The target, a nicotinamide-nucleotide amidohydrolase family protein from Gammaproteobacteria (possibly a single domain of it): MVPATDTQQLAAELGALLSRKNWFVTTAESCTGGGIAYYLTAIAGSSAYVDRSFVTYSNKAKQQLLGVRSATLLQFGAVSDETVKEMAAGAALAANAQLAIAVSGIAGPGGGSAG

The starting binder, a nanobody of 126 residues: QVQLQESGGGLVAAGGSLRLSCAASGNSISNYVMGWYRQAPGKERELVASINPFGQTIYADSVKGRFTISRDNAKNTVYLAMASLKPEDTAVYYCAAQLAIFLGAGILLLPEEIYWGQGTQVTVSS

Predicted structure:
């Protein structure tokens, strides 16, 4: 499990960098239920660098909201590096953000490696 | 650095169609988010359509259903198919390329690394 204090520190450091660059960050989350967006938006002033985030639990939502290709989901599954890359790229495009962070799979640090 | 050259502009009657091309050289576009922007006289440059390396697309509301962006990485070329053209579509159209950097579970798009073509004029007459 990732300690909340370390995650809060990382979110604050990222927010400071994004503010200095006048950049936006977005997220594409599945199993985390919006947990990354929670930490990013808990920082005071985060509306300067967070406009929107995406929680796409089902494969249908990943396709409809983030444009993840059905072939990718069929061939590699929802918990795969290939799907996560498309989720991130789709979220960045949809949110007009300079940075997008995507996660899929089982909750916790090991979830992304299950593929 | 990637260099972009637009072509395919011209004068067209309202309701007509045009296909713009953007030929890239100097680097492959396979890892670029490619876009078409337009600028009418006295107005700011606005996004018309964008397509990322995975073929995911977005469009400005004003062109949805009428314009289609596509890419051909083998030809290092991006296209904008424009149908049902209106006088309001009259503008200089610019191709743009922005490098996509993949960071494991993330993607980074550098705003200072956007490369632009010289533009091609589209004029839609009544």
């Amino acid at each position: 499990m990732v300690p909340a204090t370390d995650t809060q520190q990382l979110a604050a450091e990222l927010g400071a960098l994004l503010s200095r660059k006048n950049w936006f960050v977005t997220t594409a989350e599945s199993c985390t239920g919006g947990g990354i967006a929670y930490y990013l938006t808990a920082i005071a002033g985060s509306s300067a660098y967070v406009d929107r985030s995406f929680v796409t639990y089902s494969n249908k939502a990943k396709q409809q909201l983030l444009g993840v290709r059905s072939a990718t989901l069929l061939q590699f599954g929802a918990v795969s590096d290939e799907t996560v890359k498309e989720m991130a790229a789709g979220a960045a495009l949809a949110a007009n953000a300079q940075l997008a962070i995507a996660v899929s799979g089982i909750a916790g640090p090991g979830g992304g490696s299950a593929g | 650095q990637v260099q972009l050259q637009e072509s395919g502009g011209g004068l067209v009657a309202a309701g007509g169609s045009l296909r713009l091309s953007c030929a890239a050289s100097g680097n492959s576009i396979s890892n670029y988010v490619m876009g078409w922007y337009r600028q009418a006289p006295g107005k700011e440059r606005e996004l018309v359509a964008s397509i990322n390396p995975f073929g995911q697309t977005i469009y400005a509301d004003s062109v949805k259903g009428r314009f289609t962006i596509s890419r051909d990485n083998a030809k290092n070329t991006v296209y904008l198919a424009m149908a049902s053209l209106k006088p309001e579509d009259t503008a200089v159209y610019y191709c743009a390329a922005q490098l996509a950097i993949f960071l494991g579970a993330g993607i980074l798009l550098l705003p200072e690394e956007i490369y632009w073509g010289q533009g091609t004029q589209v004029t839609v007459s009544s």

The site has two parts. The binder's CDR2 rests on a target helix bearing Lys85, Glu86, Ala89 and Leu93, and on the neighboring stretch from Leu66 to Arg69. Its CDR3 forms backbone hydrogen bonds with the target's Gln98, Ala100 and Ala102, along a strand edge, and covers the target's Trp23. Numbering is sequential along each chain and follows no antibody scheme.

The structures are computed, so every effect on binding is a prediction and not a measurement.

## Candidate 1: position 109

With CDR3 leucine 109 changed to asparagine, affinity probably sinks below the baseline, here the starting design. Both residues form a backbone hydrogen bond with the target's Gln98, but only leucine also rests against it. The shorter, polar side chain presumably gives up useful nonpolar contact.

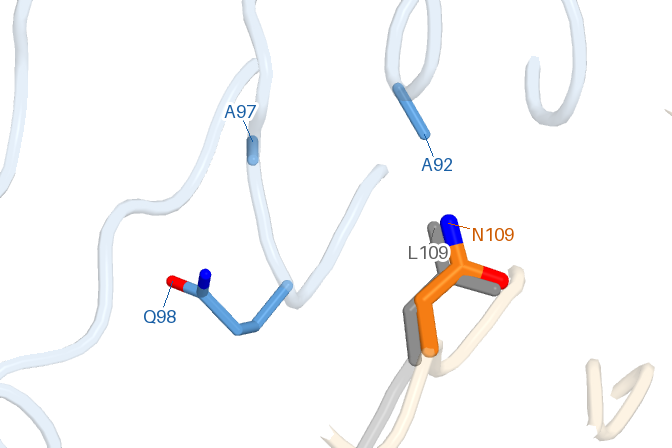
Leucine 109 to asparagine near the target's Ala92, Ala97 and Gln98, with the old side chain gray, the new one orange and target residues blue. The close-ups each come from a single predicted structure, whose polar contacts are dashed; only those that persist from model to model count as bonds in the text.

## Candidate 2: position 108

From what the model says, changing CDR3 leucine 108 to proline likely diminishes binding sharply. Leucine lies against the target's Trp23, whereas the variant cannot be placed reliably on the target. Proline restricts backbone rotation and may distort the segment that follows the target strand.

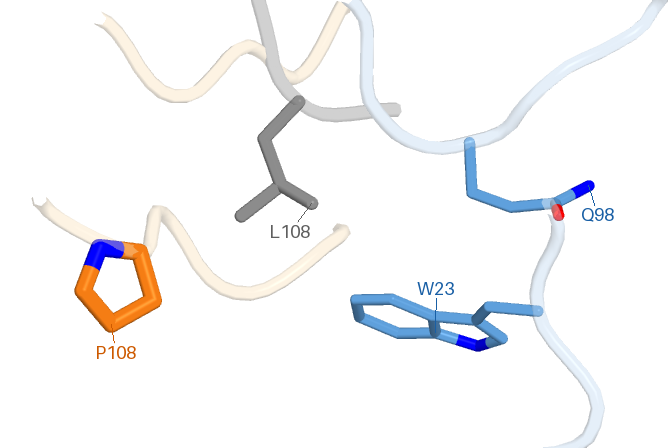
Leucine 108 to proline, overlaid on the earlier pose, with the target's Trp23 and Gln98.

## Candidate 3: positions 106, 109 and 110

What is modeled here is glycine 106 to asparagine, leucine 109 to methionine and leucine 110 to isoleucine, and the combination appears to impair binding severely. In the baseline, Gly106 skims the target's Ala88, Ala100 and Ile101, Leu109 pairs with its Gln98, and Leu110 meets its Trp23. The variant has no dependable binding geometry, and no single change can be blamed.

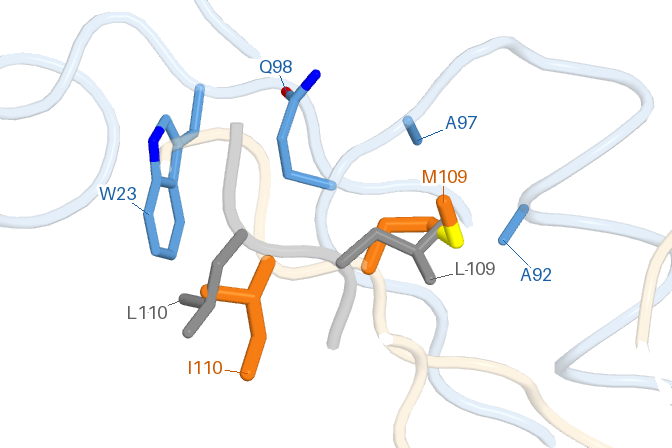
Leucine 109 to methionine and leucine 110 to isoleucine, overlaid on the earlier pose, with the target's Trp23, Ala92, Ala97 and Gln98.

## Candidate 4: positions 52, 58 and 112

With asparagine 52 to threonine, isoleucine 58 to lysine and glutamate 112 to aspartate, affinity probably rises above the baseline. In CDR2, Thr52 settles against the target's Ala89 and Leu93, which asparagine only grazes. Lys58 keeps isoleucine's contact with Leu93 and adds a hydrogen bond to its backbone, as suits a long nonpolar stem with a polar tip.

In CDR3, Asp112 loses glutamate's faint contact with the target's Trp23. The binder's Gln56 also gives up hydrogen bonds to the target's Gly67 and Gly90. The three changes share the credit, and all enter the baseline.

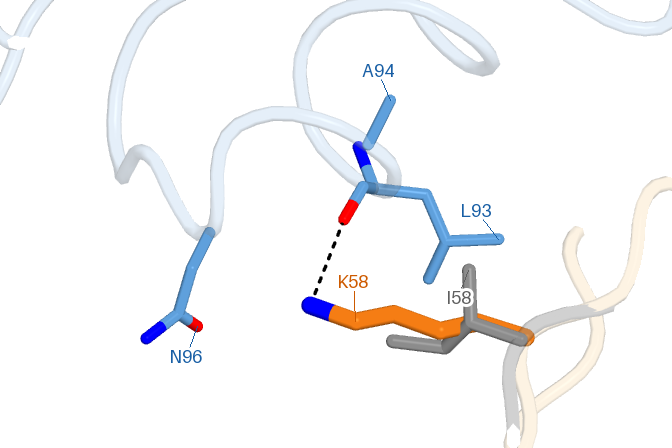
Isoleucine 58 to lysine, with the target's Leu93, Ala94 and Asn96.

## Candidate 5: position 101

According to the model, changing CDR3 isoleucine 101 to glutamate likely enhances binding. Neither side chain touches the target consistently, so contacts do not explain the gain. A charged residue may simply suit this part of the loop better. Glu101 is carried forward.

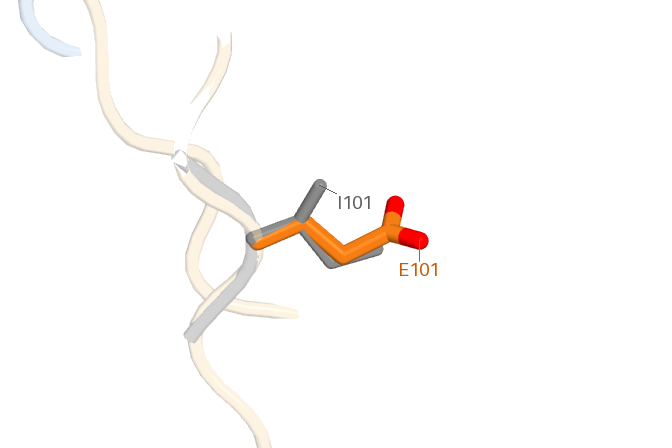
Isoleucine 101 to glutamate, with no target residue near enough to draw.

## Candidate 6: positions 56, 105 and 109

The modeled changes are glutamine 56 to leucine, alanine 105 to histidine and leucine 109 to isoleucine, and they appear to weaken binding greatly. Gln56, in CDR2, hydrogen-bonds to the backbone of the target's Leu66 and Glu86. Leucine cannot do so, although it touches Gly67, Gly90 and Leu93.

His105 and Ile109 keep their backbone bonds. The former adds contact with the target's Val84, and the latter trades the target's Ala92 for Gln98. The binder's Thr52 also leaves Ala89. The missing glutamine bonds are a plausible cause, though this candidate does not isolate them.

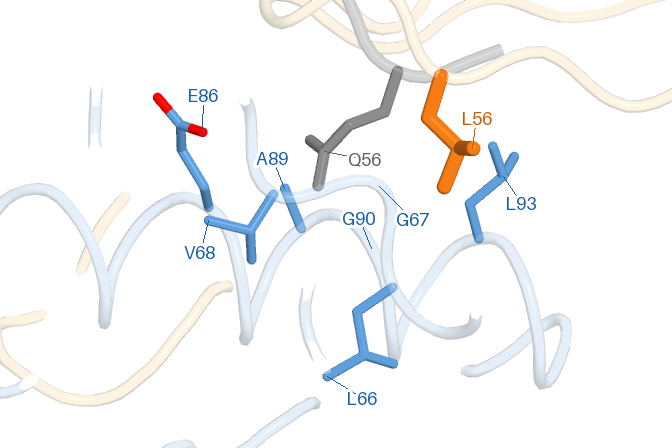
Glutamine 56 to leucine, with the target's Leu66, Gly67, Glu86, Gly90 and Leu93.

## Candidate 7: position 54

With CDR2 phenylalanine 54 changed to aspartate, affinity probably falls far below the baseline. The ring lies across the target's Lys85, Glu86 and Ala89. Aspartate instead forms a salt bridge with Lys85 and a backbone hydrogen bond with Arg69, while the binder's Thr52 and Gln56 lose contacts with the helix. An exposed charge pair seems a poor substitute for a broad ring covering alanine and the nonpolar stems of charged residues.

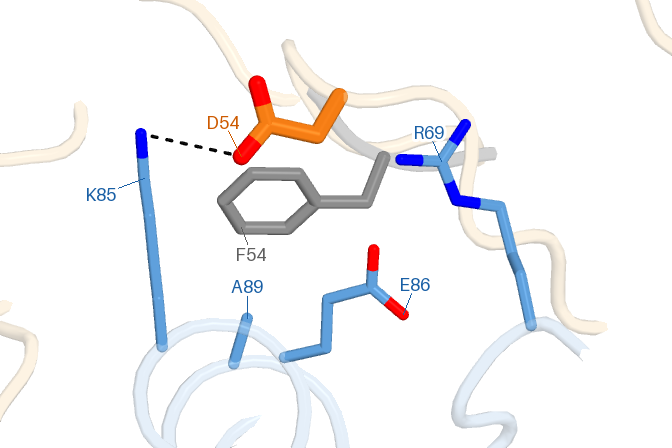
Phenylalanine 54 to aspartate, with the target's Arg69, Lys85, Glu86 and Ala89.

## Candidate 8: position 52

From what the model says, threonine 52 to phenylalanine likely diminishes binding. Both residues touch the target's Ala89 and Leu93, but the binder shifts around the ring. Its Lys58 loses the hydrogen bond to Leu93, its Gln56 moves from Ala89 to Gly90, and its Leu109 leaves Ala92. The extra bulk seems to displace neighbors without reaching new partners.

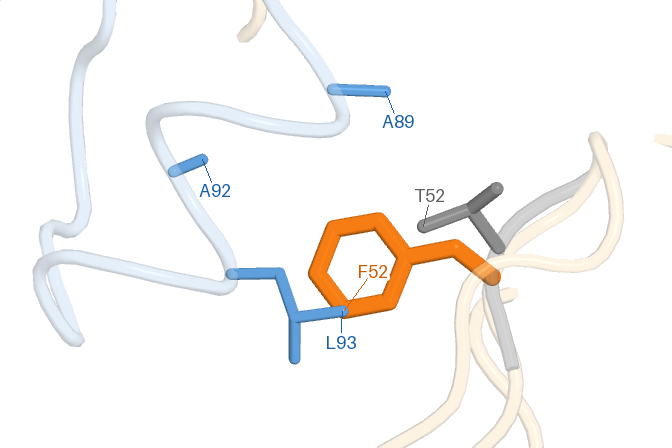
Threonine 52 to phenylalanine, with the target's Ala89, Ala92 and Leu93.

## Candidate 9: position 105

The change modeled here is CDR3 alanine 105 to proline, and it appears to leave binding essentially unaffected. The backbone hydrogen bond with the target's Ala102 survives. Proline has no amide hydrogen, so the bond presumably uses its carbonyl oxygen. The baseline keeps alanine.

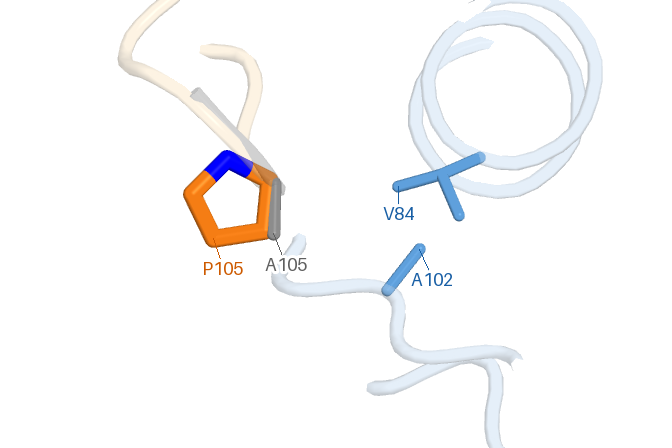
Alanine 105 to proline, with the target's Val84 and Ala102.

## Candidate 10: position 56

With glutamine 56 changed to glycine, affinity probably drops well below the baseline. Glutamine bonds to the backbone of the target's Leu66 and Glu86 and nestles against Gly67 and Ala89, while glycine merely brushes Gly67 and Leu93. As the leucine in candidate 6 also suggests, this position seems to need both reach and a polar tip.

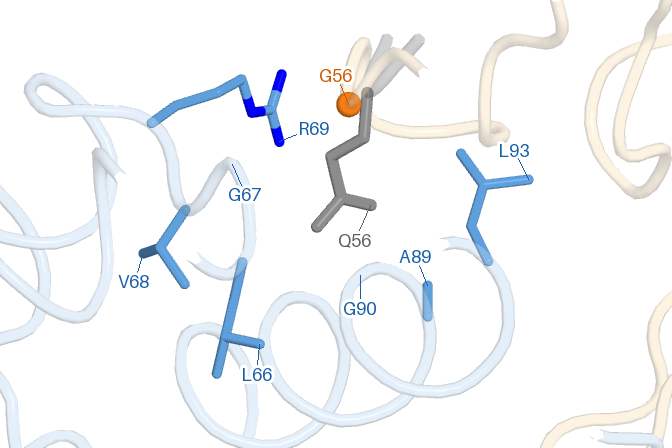
Glutamine 56 to glycine, with the target's Leu66, Gly67, Ala89 and Leu93.

## Candidate 11: positions 52, 58 and 105

By the model's account, threonine 52 to asparagine, lysine 58 to isoleucine and alanine 105 to proline together likely diminish binding greatly. The first two restore starting residues. Asn52 makes only glancing contact with the target helix, and Ile58 touches Leu93 but lacks lysine's hydrogen bonds to that residue and Asn96. The binder's Gln56 regains its bonds to the target's Gly67 and Gly90, apparently without compensating.

Pro105 keeps its bond with the target's Ala102 and is neutral alone. The loss therefore points to the CDR2 pair, without separating its members.

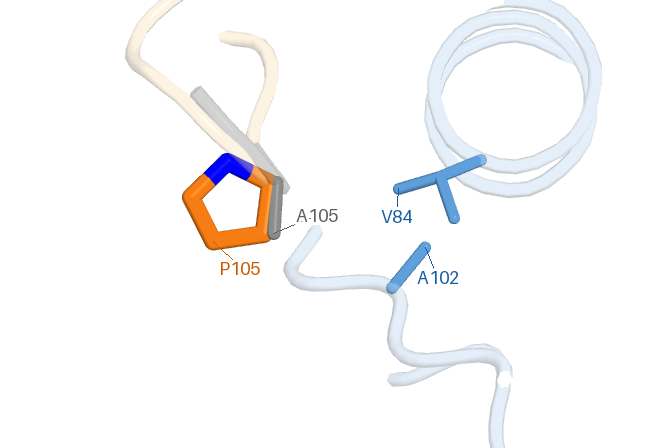
Alanine 105 to proline, with the target's Val84 and Ala102.

## Candidate 12: position 111

What is modeled in this case is CDR3 proline 111 to serine, and it appears to enhance binding. Proline touches the target's Trp23 and Gln98, while serine has no lasting contact. However, the loop slides along the target strand by one residue.

The binder's Gly106 takes over the backbone bond with the target's Ala102 from Ala105, which now meets the target's Asp81 and Lys85. The binder's Leu108 replaces Ile107 against the target's Ala88, Ala89 and Ala100, while Leu110 pairs with Gln98 and Leu109 turns to Trp23. Removing the rigid proline may allow this alignment. Ser111 joins the baseline.

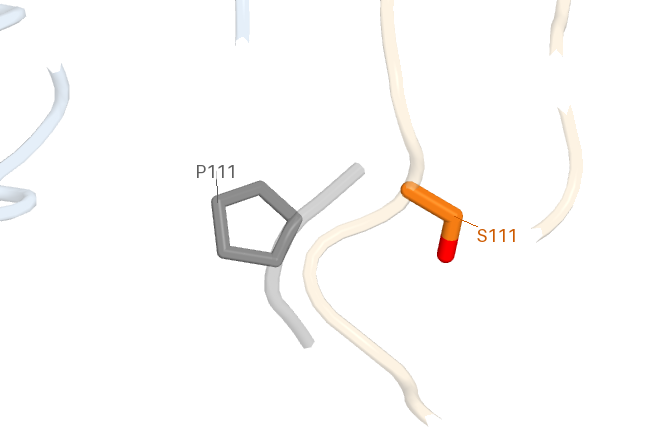
Proline 111 to serine, with the old binder overlaid on the new pose and no target residue near enough to draw.

## Candidate 13: position 109

With leucine 109 changed to alanine, affinity probably stays level with the baseline. Leucine now lies against the target's Trp23, and alanine only skims its Gln98 and Leu99. That contact with Trp23 seems dispensable. The predicted loss in candidate 1 belongs to the earlier alignment, where this position has different partners. Leucine stays.

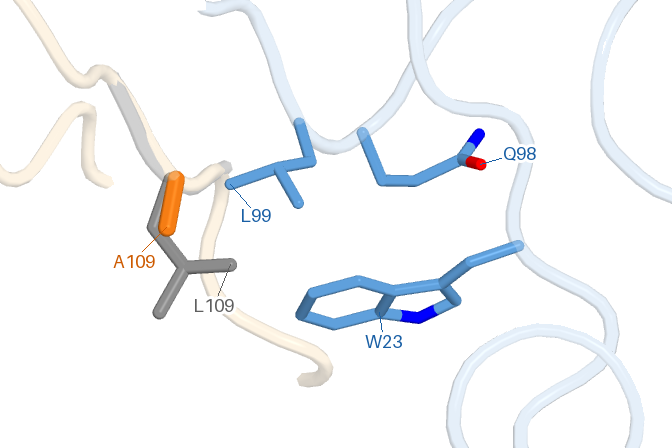
Leucine 109 to alanine, with the target's Trp23, Gln98 and Leu99.

## Candidate 14: positions 54, 57 and 107

From what the model says, phenylalanine 54 to asparagine, threonine 57 to glutamine and isoleucine 107 to tyrosine likely diminish binding severely. The variant yields no trustworthy complex. In the baseline, Phe54 covers the target's Arg69, Lys85, Glu86 and Ala89, while Thr57 only grazes its Leu93 and Ile107 its Leu99 and Ala100. Loss of the ring is a reasonable suspect, though the other changes may contribute.

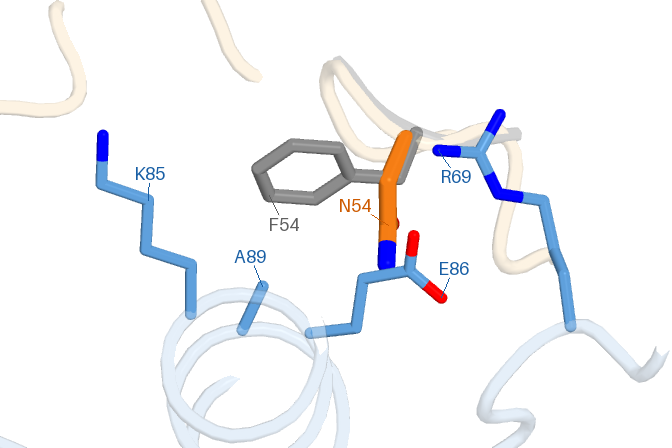
Phenylalanine 54 to asparagine, overlaid on the earlier pose, with the target's Arg69, Lys85, Glu86 and Ala89.

## Candidate 15: positions 54, 109 and 110

The modeled changes are phenylalanine 54 to proline, leucine 109 to arginine and leucine 110 to glutamate, and they appear to impair binding greatly. Pro54 keeps the backbone bond with the target's Arg69 and touches Glu86 and Ala89, but no longer covers Arg69 or Lys85. Arg109 and Glu110 retain the leucines' contacts with the target's Trp23 and Gln98, while the binder's Leu108 loses Ala88. Reduced coverage of the helix may be responsible, but the two new charges cannot be excluded.

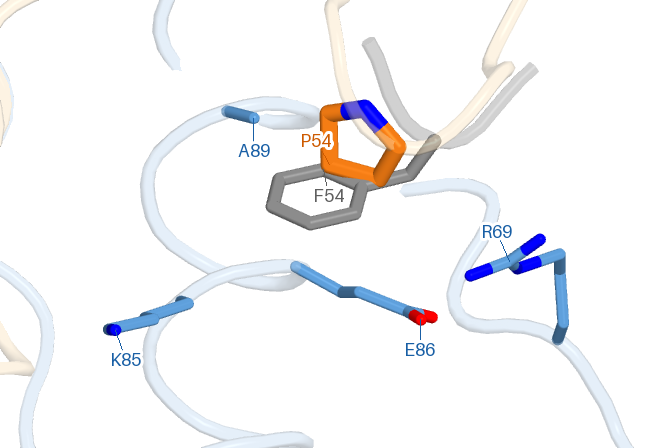
Phenylalanine 54 to proline, with the target's Arg69, Lys85, Glu86 and Ala89.

## The resulting design

Candidate 12 is the best overall, carrying Thr52, Lys58, Glu101, Ser111 and Asp112. It is predicted to bind far better than the start, with a confidently modeled interface.

Its sequence: QVQLQESGGGLVAAGGSLRLSCAASGNSISNYVMGWYRQAPGKERELVASITPFGQTKYADSVKGRFTISRDNAKNTVYLAMASLKPEDTAVYYCAAQLAEFLGAGILLLSDEIYWGQGTQVTVSS

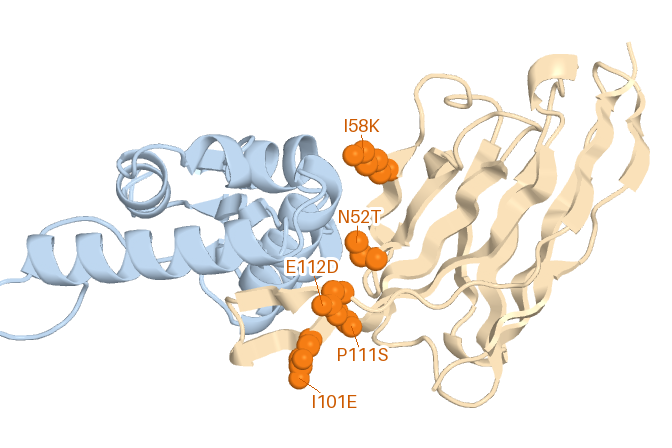
The final complex, with the target pale blue, the binder pale orange and side chains that differ from the start as orange spheres.

## What this target wants

In CDR2, the predictions favor a broad aromatic ring at position 54, over the target's Arg69, Lys85, Glu86 and Ala89, and a glutamine at 56 that reaches the backbone of Leu66 and Glu86. They also favor compact Thr52 together with long, polar-tipped Lys58, flanking the target's Leu93.

In CDR3, they favor a backbone able to pair with the target's Ala102, Ala100 and Gln98 through binder positions 106, 108 and 110, with Leu108 against the target's Ala88 and Ala89. Away from direct contact, glutamate is preferred to isoleucine at binder position 101, and serine to proline at 111. Position 109 tolerates alanine in this alignment.

The predictions argue against smaller replacements for Phe54, removal of the Gln56 amide and a bulky ring at 52. Proline at 108 is also disfavored, although it is tried only in the earlier alignment.